Engineer: The target is a DUF11 domain-containing protein from Psychrobacter, possibly a single domain of it: MTAKHYLKIIMTTTIASIACFHSAQATDALKMELQAHKIIKNADGKARYVVASNAQSGETVQYRATYTNTINQPISDVAVTLPIPTNMTFTGEAKPKSAQATIDGKNYADIPLMRKINDKVVKVPLTEYKALRWNIKWLPANKLADVSLNTVIN

The starting minibinder is: SVEEIKEIIKKELKEIIEEKGLKNNPPFIFNEAYMLIVKYQKRGELNLPEAAILDLLEEIFEEVKKEKQ

Predicted complex (target, then binder):
């Protein structure tokens, strides 16, 4: 009576945990932290990173994401995406340089993006870039990876 | 529905803006909006393809910006 009930509950919980763990892909193991900083040059020409409040047209903003592996297992081949606001333009500066980009959120390709117009291959203007994506090949347990992109406010 | 979740996200975002004093920090507001969308997507409450997530993000960001002026 009570023993059967306990066994059923325990087995159901165990099955759900295992299924949830296998369904919880590598992205669920990643803690994402986002930063945004305005980049300004000091009088000596060195870049300084400041809080992005009151950023105006023509100023450069760096968007940075930090992904921490929160489990005691390595993760591999996980894609991470940083969106670009439509009121900003990607500068072409991204770290790591391995980023791919999209204009529609569906198709990602190597930077610089190319388009065929009337049988000519031309560069897609940076103003059309909607997001960048990186593949994290390997991230050891409890380690982090950083990605960033620079934008100019239109 | 997506529209119901969108309104919930906007309300939460406005609360975060006031709580953290982000009124004049649009880039940080954008990041908070994205974090909220990702939260509801991971909980299975949105179930949107990435292109739709990017569109939703821009909708929320622009609407919240206009309402705050």
């Amino acid at each position: 009576m009570t023993a059967k009930h306990y066994l059923k509950i325990i087995m159901t919980t165990t099955i759900a945990s295992i299924a949830c763990f296998h369904s919880a892909q590598a992205t669920d193991a990643l803690k994402m932290e986002l930063q945004a900083h305005k980049i300004i040059k000091n009088a000596d020409g060195k870049a300084r990173y400041v809080v992005a409040s009151n950023a105006q047209s023509g100023e450069t903003v760096q968007y940075r994401a930090t992904y921490t592996n929160t489990i005691n297992q390595p993760i591999s081949d996980v894609a991470v995406t940083l969106p670009i606001p439509t009121n900003m333009t990607f500068t072409g500066e991204a770290k790591p340089k391995s980023a791919q980009a999209t204009i529609d959120g569906k198709n990602y390709a190597d930077i610089p993006l190319m388009r065929k117009i009337n049988d000519k291959v031309v560069k897609v203007p940076l103003t059309e870039y909607k997001a960048l994506r990186w593949n994290i090949k390997w991230l050891p347990a409890n380690k982090l990876a950083d990605v960033s992109l620079n934008t100019v406010i239109n | 529905s997506v529209e119901e979740i969108k309104e919930i996200i906007k309300k939460e975002l406005k609360e975060i803006i006031e709580e953290k004093g982000l009124k004049n920090n649009p880039p940080f507001i954008f990041n908070e909006a994205y974090m909220l969308i990702v939260k509801y997507q991971k909980r299975g409450e949105l179930n949107l393809p990435e292109a739709a997530i990017l569109d939703l993000l821009e909708e929320i960001f622009e609407e919240v910006k206009k309402e705050k002026q």

How does it sit?

Analyst: All structures and outcomes here are computed predictions, untested by experiment. Binder helix 2 lays Pro27, Phe30, Asn31, Tyr34, Met35 and Val38 across a largely hydrophobic patch around target Met32, Leu34, Tyr63 and Pro83. From helix 3, Glu50 and Glu58 add hydrogen bonds.

Engineer: The first step pairs Glu50→Lys with Ala51→Val. Glu50 hydrogen-bonds to target Thr81 and Tyr108, and Ala51 rests against target Gly105 and Lys106. Is this predicted to strengthen or weaken binding?

Analyst: To weaken it greatly, so the start remains our reference, the best design so far. No reliable pose emerges. Either the reversed charge or extra bulk against the target loop could be responsible.

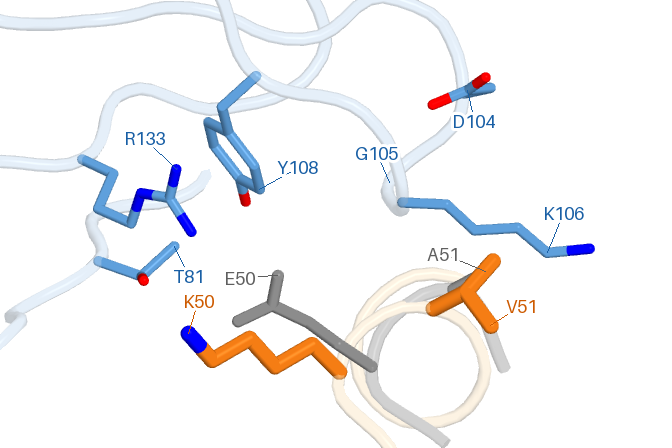
Glu50→Lys and Ala51→Val, old side chains gray and new ones orange, with target Thr81, Gly105, Lys106 and Tyr108 in blue. The close-ups each come from a single predicted structure, whose polar contacts are dashed; some don't hold up in repeat predictions, and the text doesn't count them.

Engineer: Glu58 hydrogen-bonds to both backbone and side chain of target Thr86. Does Glu58→Lys make a better binder?

Analyst: No, it is predicted to be a much poorer one. Lysine still touches Thr86 but forms neither bond, probably because it cannot accept hydrogen bonds as a carboxylate does.

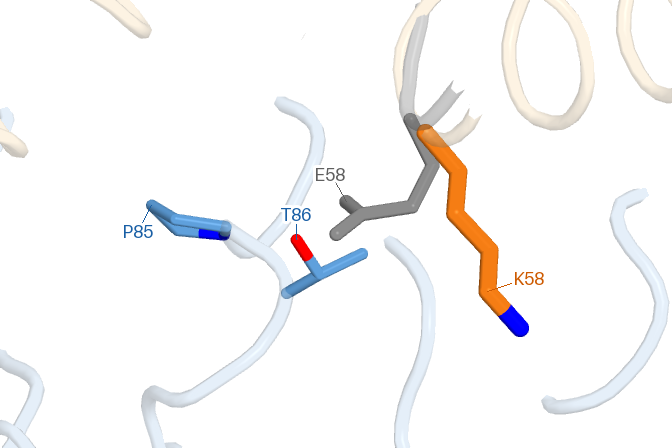
Glu58→Lys beside target Pro85 and Thr86.

Engineer: Next come Asn31→Tyr and Ala51→Lys. Asn31 touches target Leu34 and Tyr63 and bonds to the Gln35 backbone, while Ala51 meets the target's Gly105 loop. Better, worse or the same?

Analyst: Worse, by prediction. Tyr31 reaches target Pro83 and Pro85, and Lys51 makes a backbone bond with Gly105, but the pose shifts and binder Asn24 loses its bond to target Asn54. The large ring may displace the binder, though neither mutation is isolated.

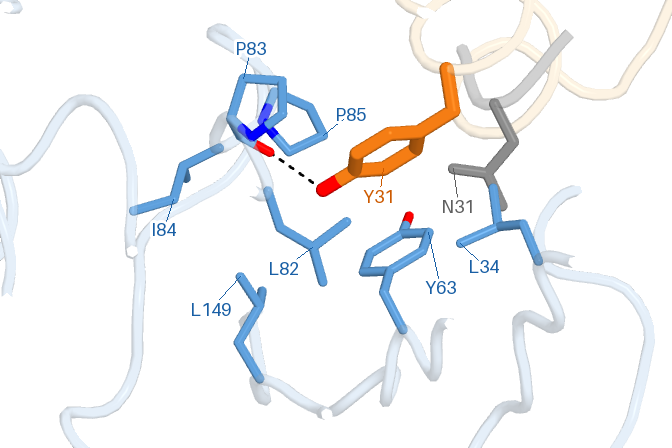
Asn31→Tyr among target Leu34, Tyr63, Pro83 and Pro85.

Engineer: What is the expected outcome of Tyr34→Phe with Glu58→Thr? Tyr34 contacts target Met32, Leu34 and Pro83 and bonds to the Thr81 backbone; Glu58 holds target Thr86.

Analyst: Probably improved binding, and both mutations enter the reference. Phe34 keeps the hydrophobic contacts without the bond, Thr58 only grazes Thr86, and binder Leu54 gains contact with target Pro83. A plain ring may suit this nonpolar patch, but this step cannot apportion credit.

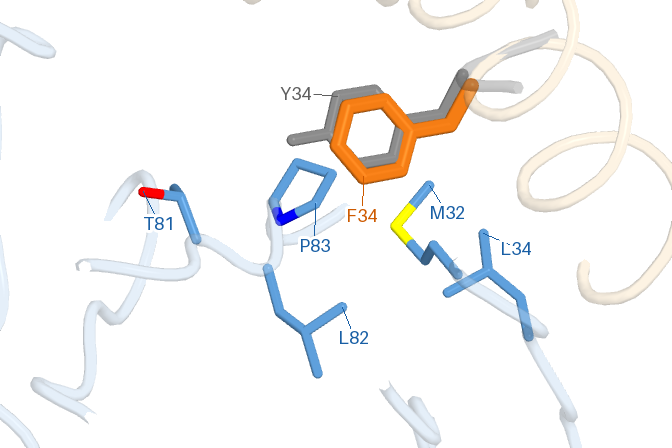
Tyr34→Phe with target Met32, Leu34, Thr81 and Pro83.

Engineer: Thr58 hardly reaches target Thr86. How does binding shift, if at all, with Thr58→Glu?

Analyst: Predicted binding shifts upward. The longer, charged side chain again hydrogen-bonds to Thr86, which likely explains the gain. This becomes the reference, differing from the start only by Tyr34→Phe.

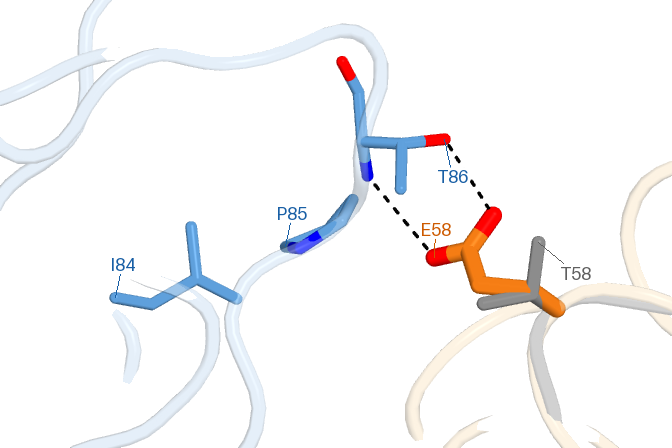
Thr58→Glu beside target Ile84, Pro85 and Thr86.

Engineer: Characterise Glu50→Arg with Ala51→Ile, replacing the residues that meet target Thr81 and Tyr108, and Gly105 and Lys106, respectively.

Analyst: Severely impaired binding is predicted, with no dependable pose. Again a positive charge arrives with a branched neighbour, so their effects cannot be separated.

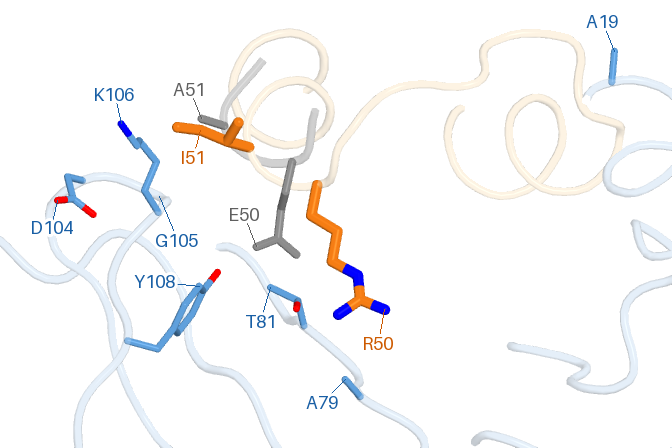
Glu50→Arg and Ala51→Ile near target Thr81, Gly105, Lys106 and Tyr108.

Engineer: Glu50→Pro alone removes the carboxylate bonded to target Thr81 and Tyr108. Should that strengthen or weaken binding?

Analyst: It is predicted to weaken it sharply, leaving the binder's placement uncertain. Proline restricts the backbone and lacks an amide hydrogen, so it may distort this part of helix 3.

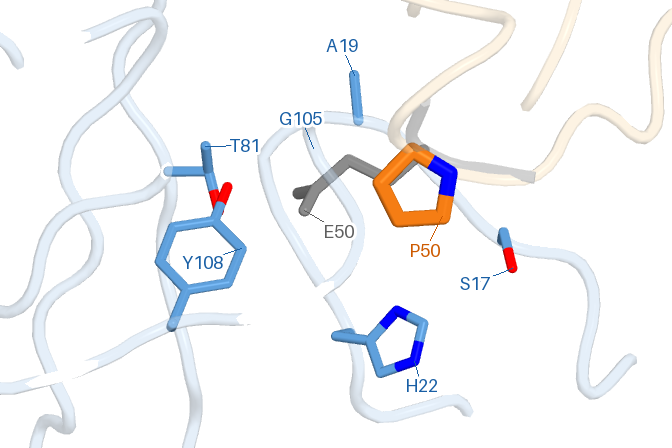
Glu50→Pro laid onto the earlier design's pose, with target Thr81, Gly105 and Tyr108.

Engineer: Glu58→Leu puts a hydrocarbon where glutamate bonds to target Thr86. Is that a better binder than the reference?

Analyst: No, a far poorer one in the prediction, and it finds no convincing pose. Leucine's side chain cannot hydrogen-bond, which suggests this target loop needs a polar partner.

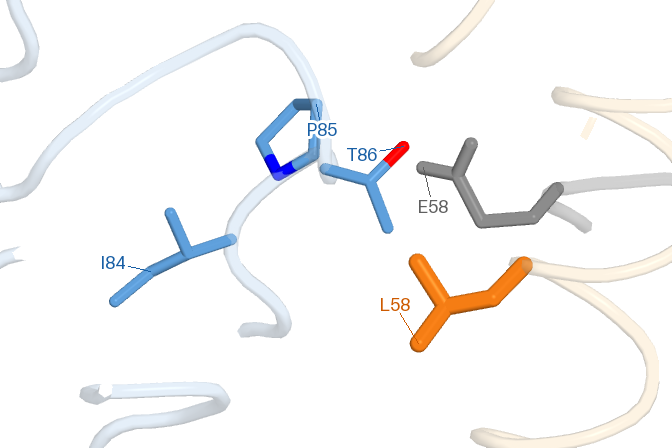
Glu58→Leu with target Ile84, Pro85 and Thr86.

Engineer: Binder Met35 lies against target Met32 and Leu34. Is Met35→Val better, worse or the same?

Analyst: About the same, as modelled, so methionine stays. Valine touches only Leu34, while binder Pro27 and Leu54 pick up target Met88 and Ala131, respectively, perhaps offsetting the loss.

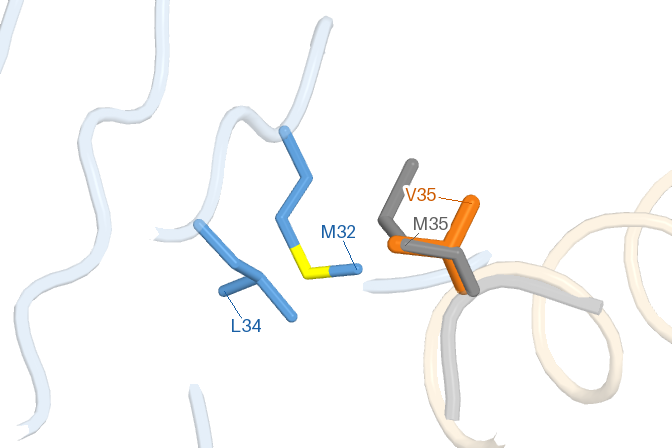
Met35→Val beside target Met32 and Leu34.

Engineer: What is expected from Phe34→Tyr with Gln41→Ile? Phe34 sits on target Met32, Leu34 and Pro83, and Gln41 just brushes target Ser17.

Analyst: Probably unchanged binding, and neither is kept. Tyr34 regains its bond to the target Thr81 backbone, binder Leu54 leaves Pro83, and Ile41 makes no lasting contact. Phenylalanine's earlier advantage may therefore depend on its surroundings.

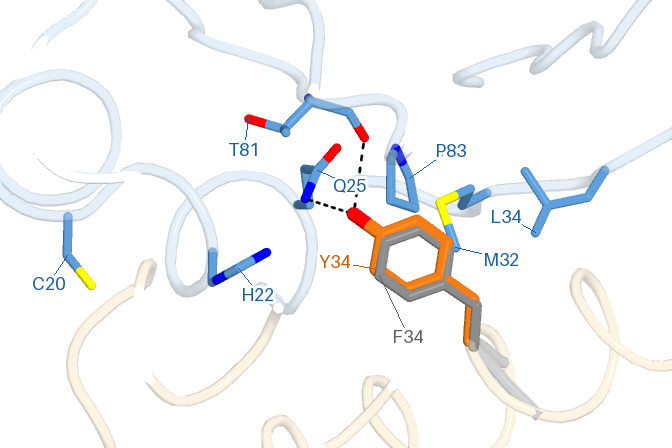
Phe34→Tyr with target Met32, Leu34, Thr81 and Pro83.

Engineer: Asn31→Ala shortens the residue that touches target Leu34 and Tyr63 and bonds to the Gln35 backbone. Does binding shift?

Analyst: Computed binding shifts upward, making this the reference. Alanine loses the bond but keeps both packing partners. Binder Pro27 now bonds through its backbone to target Tyr63 and touches Met88, while binder Glu50 loses its bond to target Thr81. A small, helix-favoring residue plausibly lets helix 2 settle better.

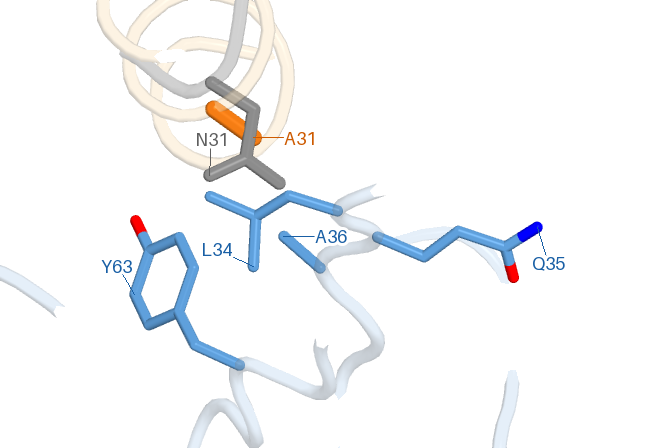
Asn31→Ala among target Leu34, Gln35, Ala36 and Tyr63.

Engineer: Characterise Asn24→Met with Phe34→Ile. Asn24 shares a backbone hydrogen bond with target Asn54, and Phe34 covers target Met32, Leu34 and Pro83.

Analyst: Predicted binding is heavily impaired. Met24 has no stable contact, Ile34 trades target Met32 for Phe21, and binder Ala31 loses target Tyr63. Isoleucine may fill the ring's space poorly, though the loop mutation could also be responsible.

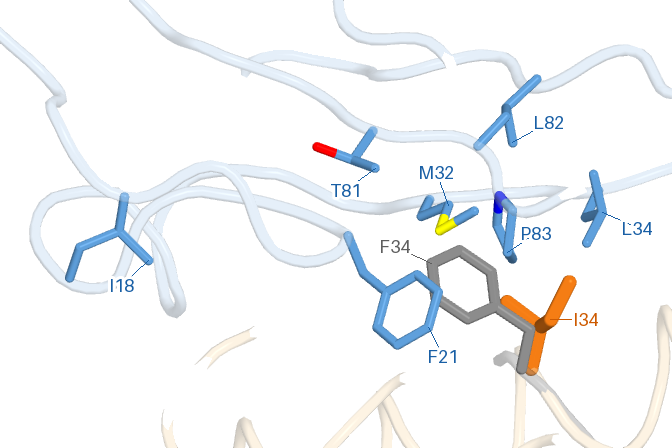
Phe34→Ile with target Phe21, Met32, Leu34 and Pro83.

Engineer: Binder Lys42 touches target Asp28 and bonds to the Leu30 backbone. Does Lys42→Arg strengthen or weaken binding?

Analyst: Neither; predicted binding stays about level, and lysine remains. Arginine keeps the Leu30 bond and leans on target Thr27, so either long, positive side chain seems adequate.

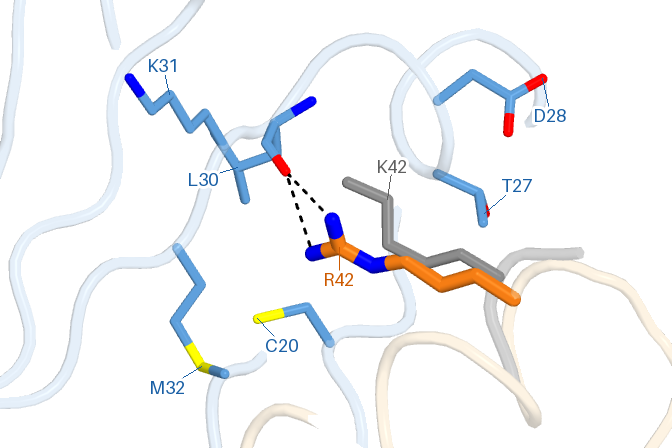
Lys42→Arg near target Thr27, Asp28 and Leu30.

Engineer: Do Asn24→Asp and Lys42→Arg together make a better binder? The old residues bond to the backbones of target Asn54 and Leu30.

Analyst: No, it is predicted to be on par with the reference, which stands. Asp24 keeps the Asn54 bond, presumably because it uses only backbone atoms. Arg42 bonds to both target Thr27 and Leu30 without evident benefit.

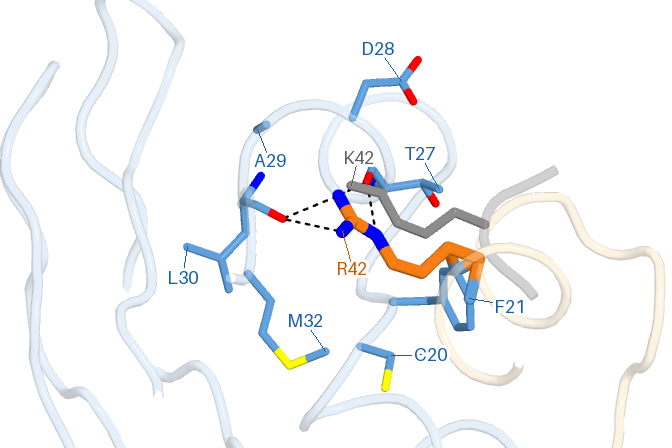
Lys42→Arg with target Thr27, Asp28, Ala29 and Leu30.

Engineer: Binder Glu50 now touches and hydrogen-bonds to target Tyr108. Is Glu50→Met better, worse or the same?

Analyst: The same, by prediction, so it is not kept. Methionine rests on target Thr81, and binder Leu54 gains target Ala131. Nonpolar packing apparently can stand in for the hydrogen bond.

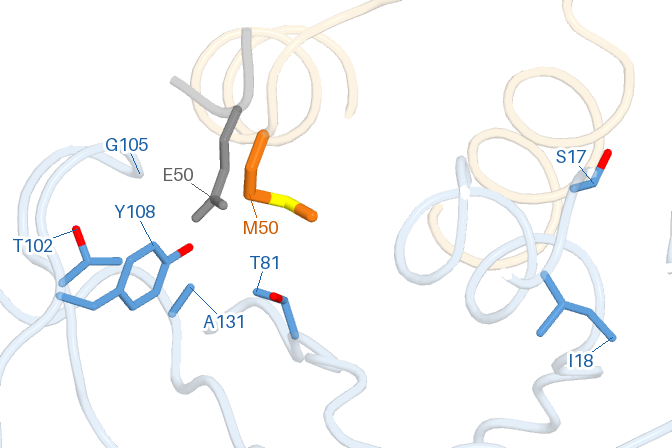
Glu50→Met among target Thr81, Tyr108 and Ala131.

Engineer: What is the expected outcome of Ala51→Ser, where alanine meets target Gly105 and Lys106?

Analyst: Probably unchanged binding, so alanine stays. Serine keeps both contacts and adds a backbone bond to Gly105. It is likely small enough to fit against the loop.

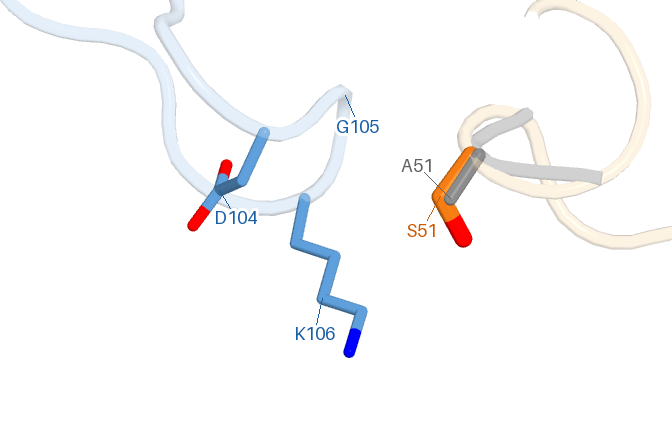
Ala51→Ser beside target Asp104, Gly105 and Lys106.

Engineer: How does binding shift with Glu50→Phe, which replaces the glutamate bonded to target Tyr108?

Analyst: Modelled binding doesn't shift appreciably, and the reference holds. The ring lies against target Thr81 and Ala131, suggesting there is room for a large hydrophobic group.

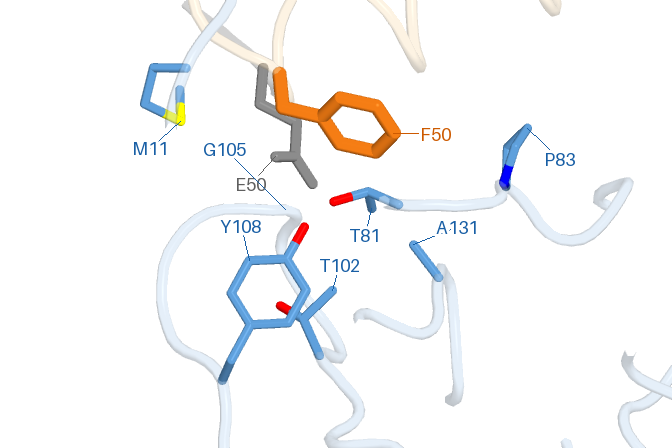
Glu50→Phe with target Thr81, Tyr108 and Ala131.

Engineer: Characterise Glu50→Phe with Glu58→Asp. These glutamates bond to target Tyr108 and Thr86, respectively.

Analyst: Essentially unchanged binding is predicted, and neither is carried forward. Phe50 again meets target Thr81 and Ala131. Asp58 misses the Thr86 backbone but bonds to its side chain, so a shorter carboxylate appears sufficient here.

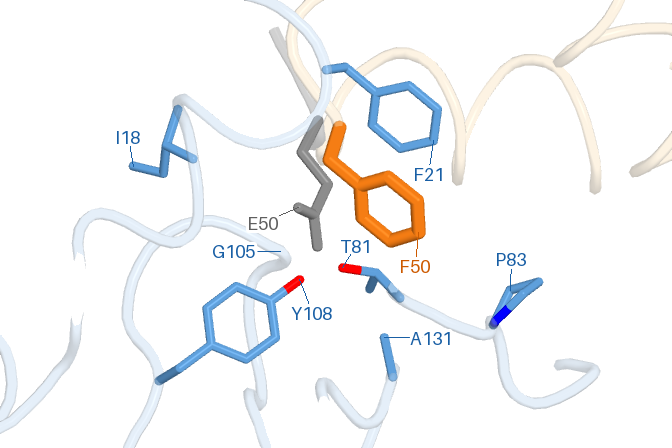
Glu50→Phe among target Thr81, Pro83, Tyr108 and Ala131.

Engineer: Do Phe30→Leu and Glu50→Ala strengthen or weaken binding? Phe30 nestles among target Tyr63, Pro83, Ile84 and Pro85, while Glu50 bonds to target Tyr108.

Analyst: They are predicted to weaken it drastically, leaving no trustworthy pose. Since position 50 tolerates some uncharged replacements, losing the Phe30 ring is the likelier cause. However, alanine may lack the packing those larger replacements supply.

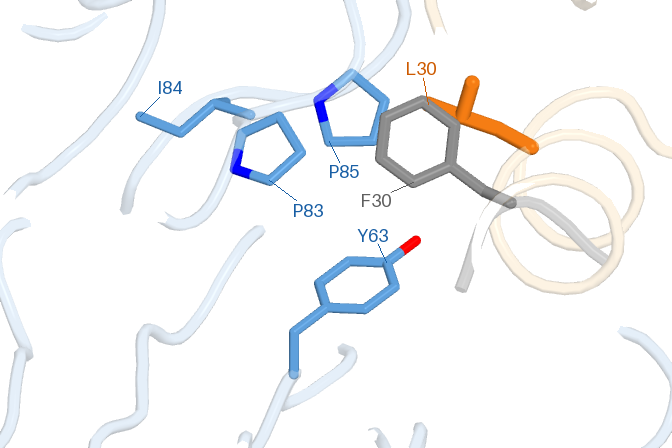
Phe30→Leu with target Tyr63, Pro83, Ile84 and Pro85.

Engineer: Which design ranks best overall?

Analyst: The one carrying Asn31→Ala and Tyr34→Phe, predicted to bind far better than the start, with a confidently modelled interface: SVEEIKEIIKKELKEIIEEKGLKNNPPFIFAEAFMLIVKYQKRGELNLPEAAILDLLEEIFEEVKKEKQ

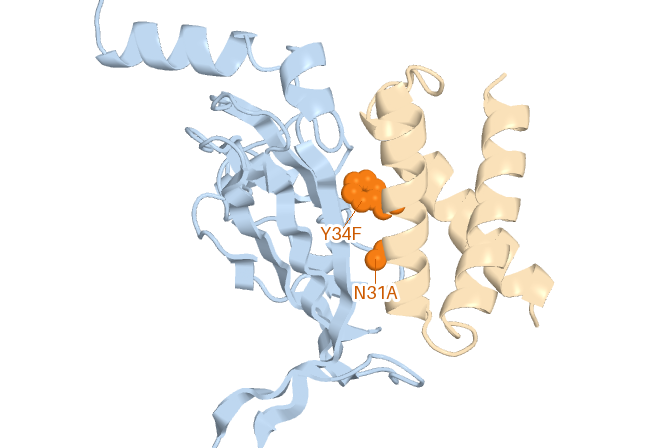
The final complex, target pale blue and binder pale orange, with the side chains changed by Asn31→Ala and Tyr34→Phe as orange spheres.

Engineer: What does this target want from a binder?

Analyst: The predictions favor a hydrophobic face on helix 2 over target Met32, Leu34, Tyr63 and Pro83. That means aromatic rings at binder positions 30 and 34 and a small alanine at 31, flanked by Pro27, Val38 and methionine or valine at 35. Lysine or arginine at 42 reaches the target backbone.

On helix 3, they favor a carboxylate at 58 facing target Thr86, and alanine or serine at 51 against the target's Gly105 loop. Position 50 accepts glutamate, methionine or phenylalanine.

They argue against lysine or leucine at 58, less strongly against threonine there, and against proline at 50. Other warnings come only from paired mutations and are less certain: positive charge or alanine at 50, bulk at 31 or 51, methionine at 24, and loss of either aromatic ring.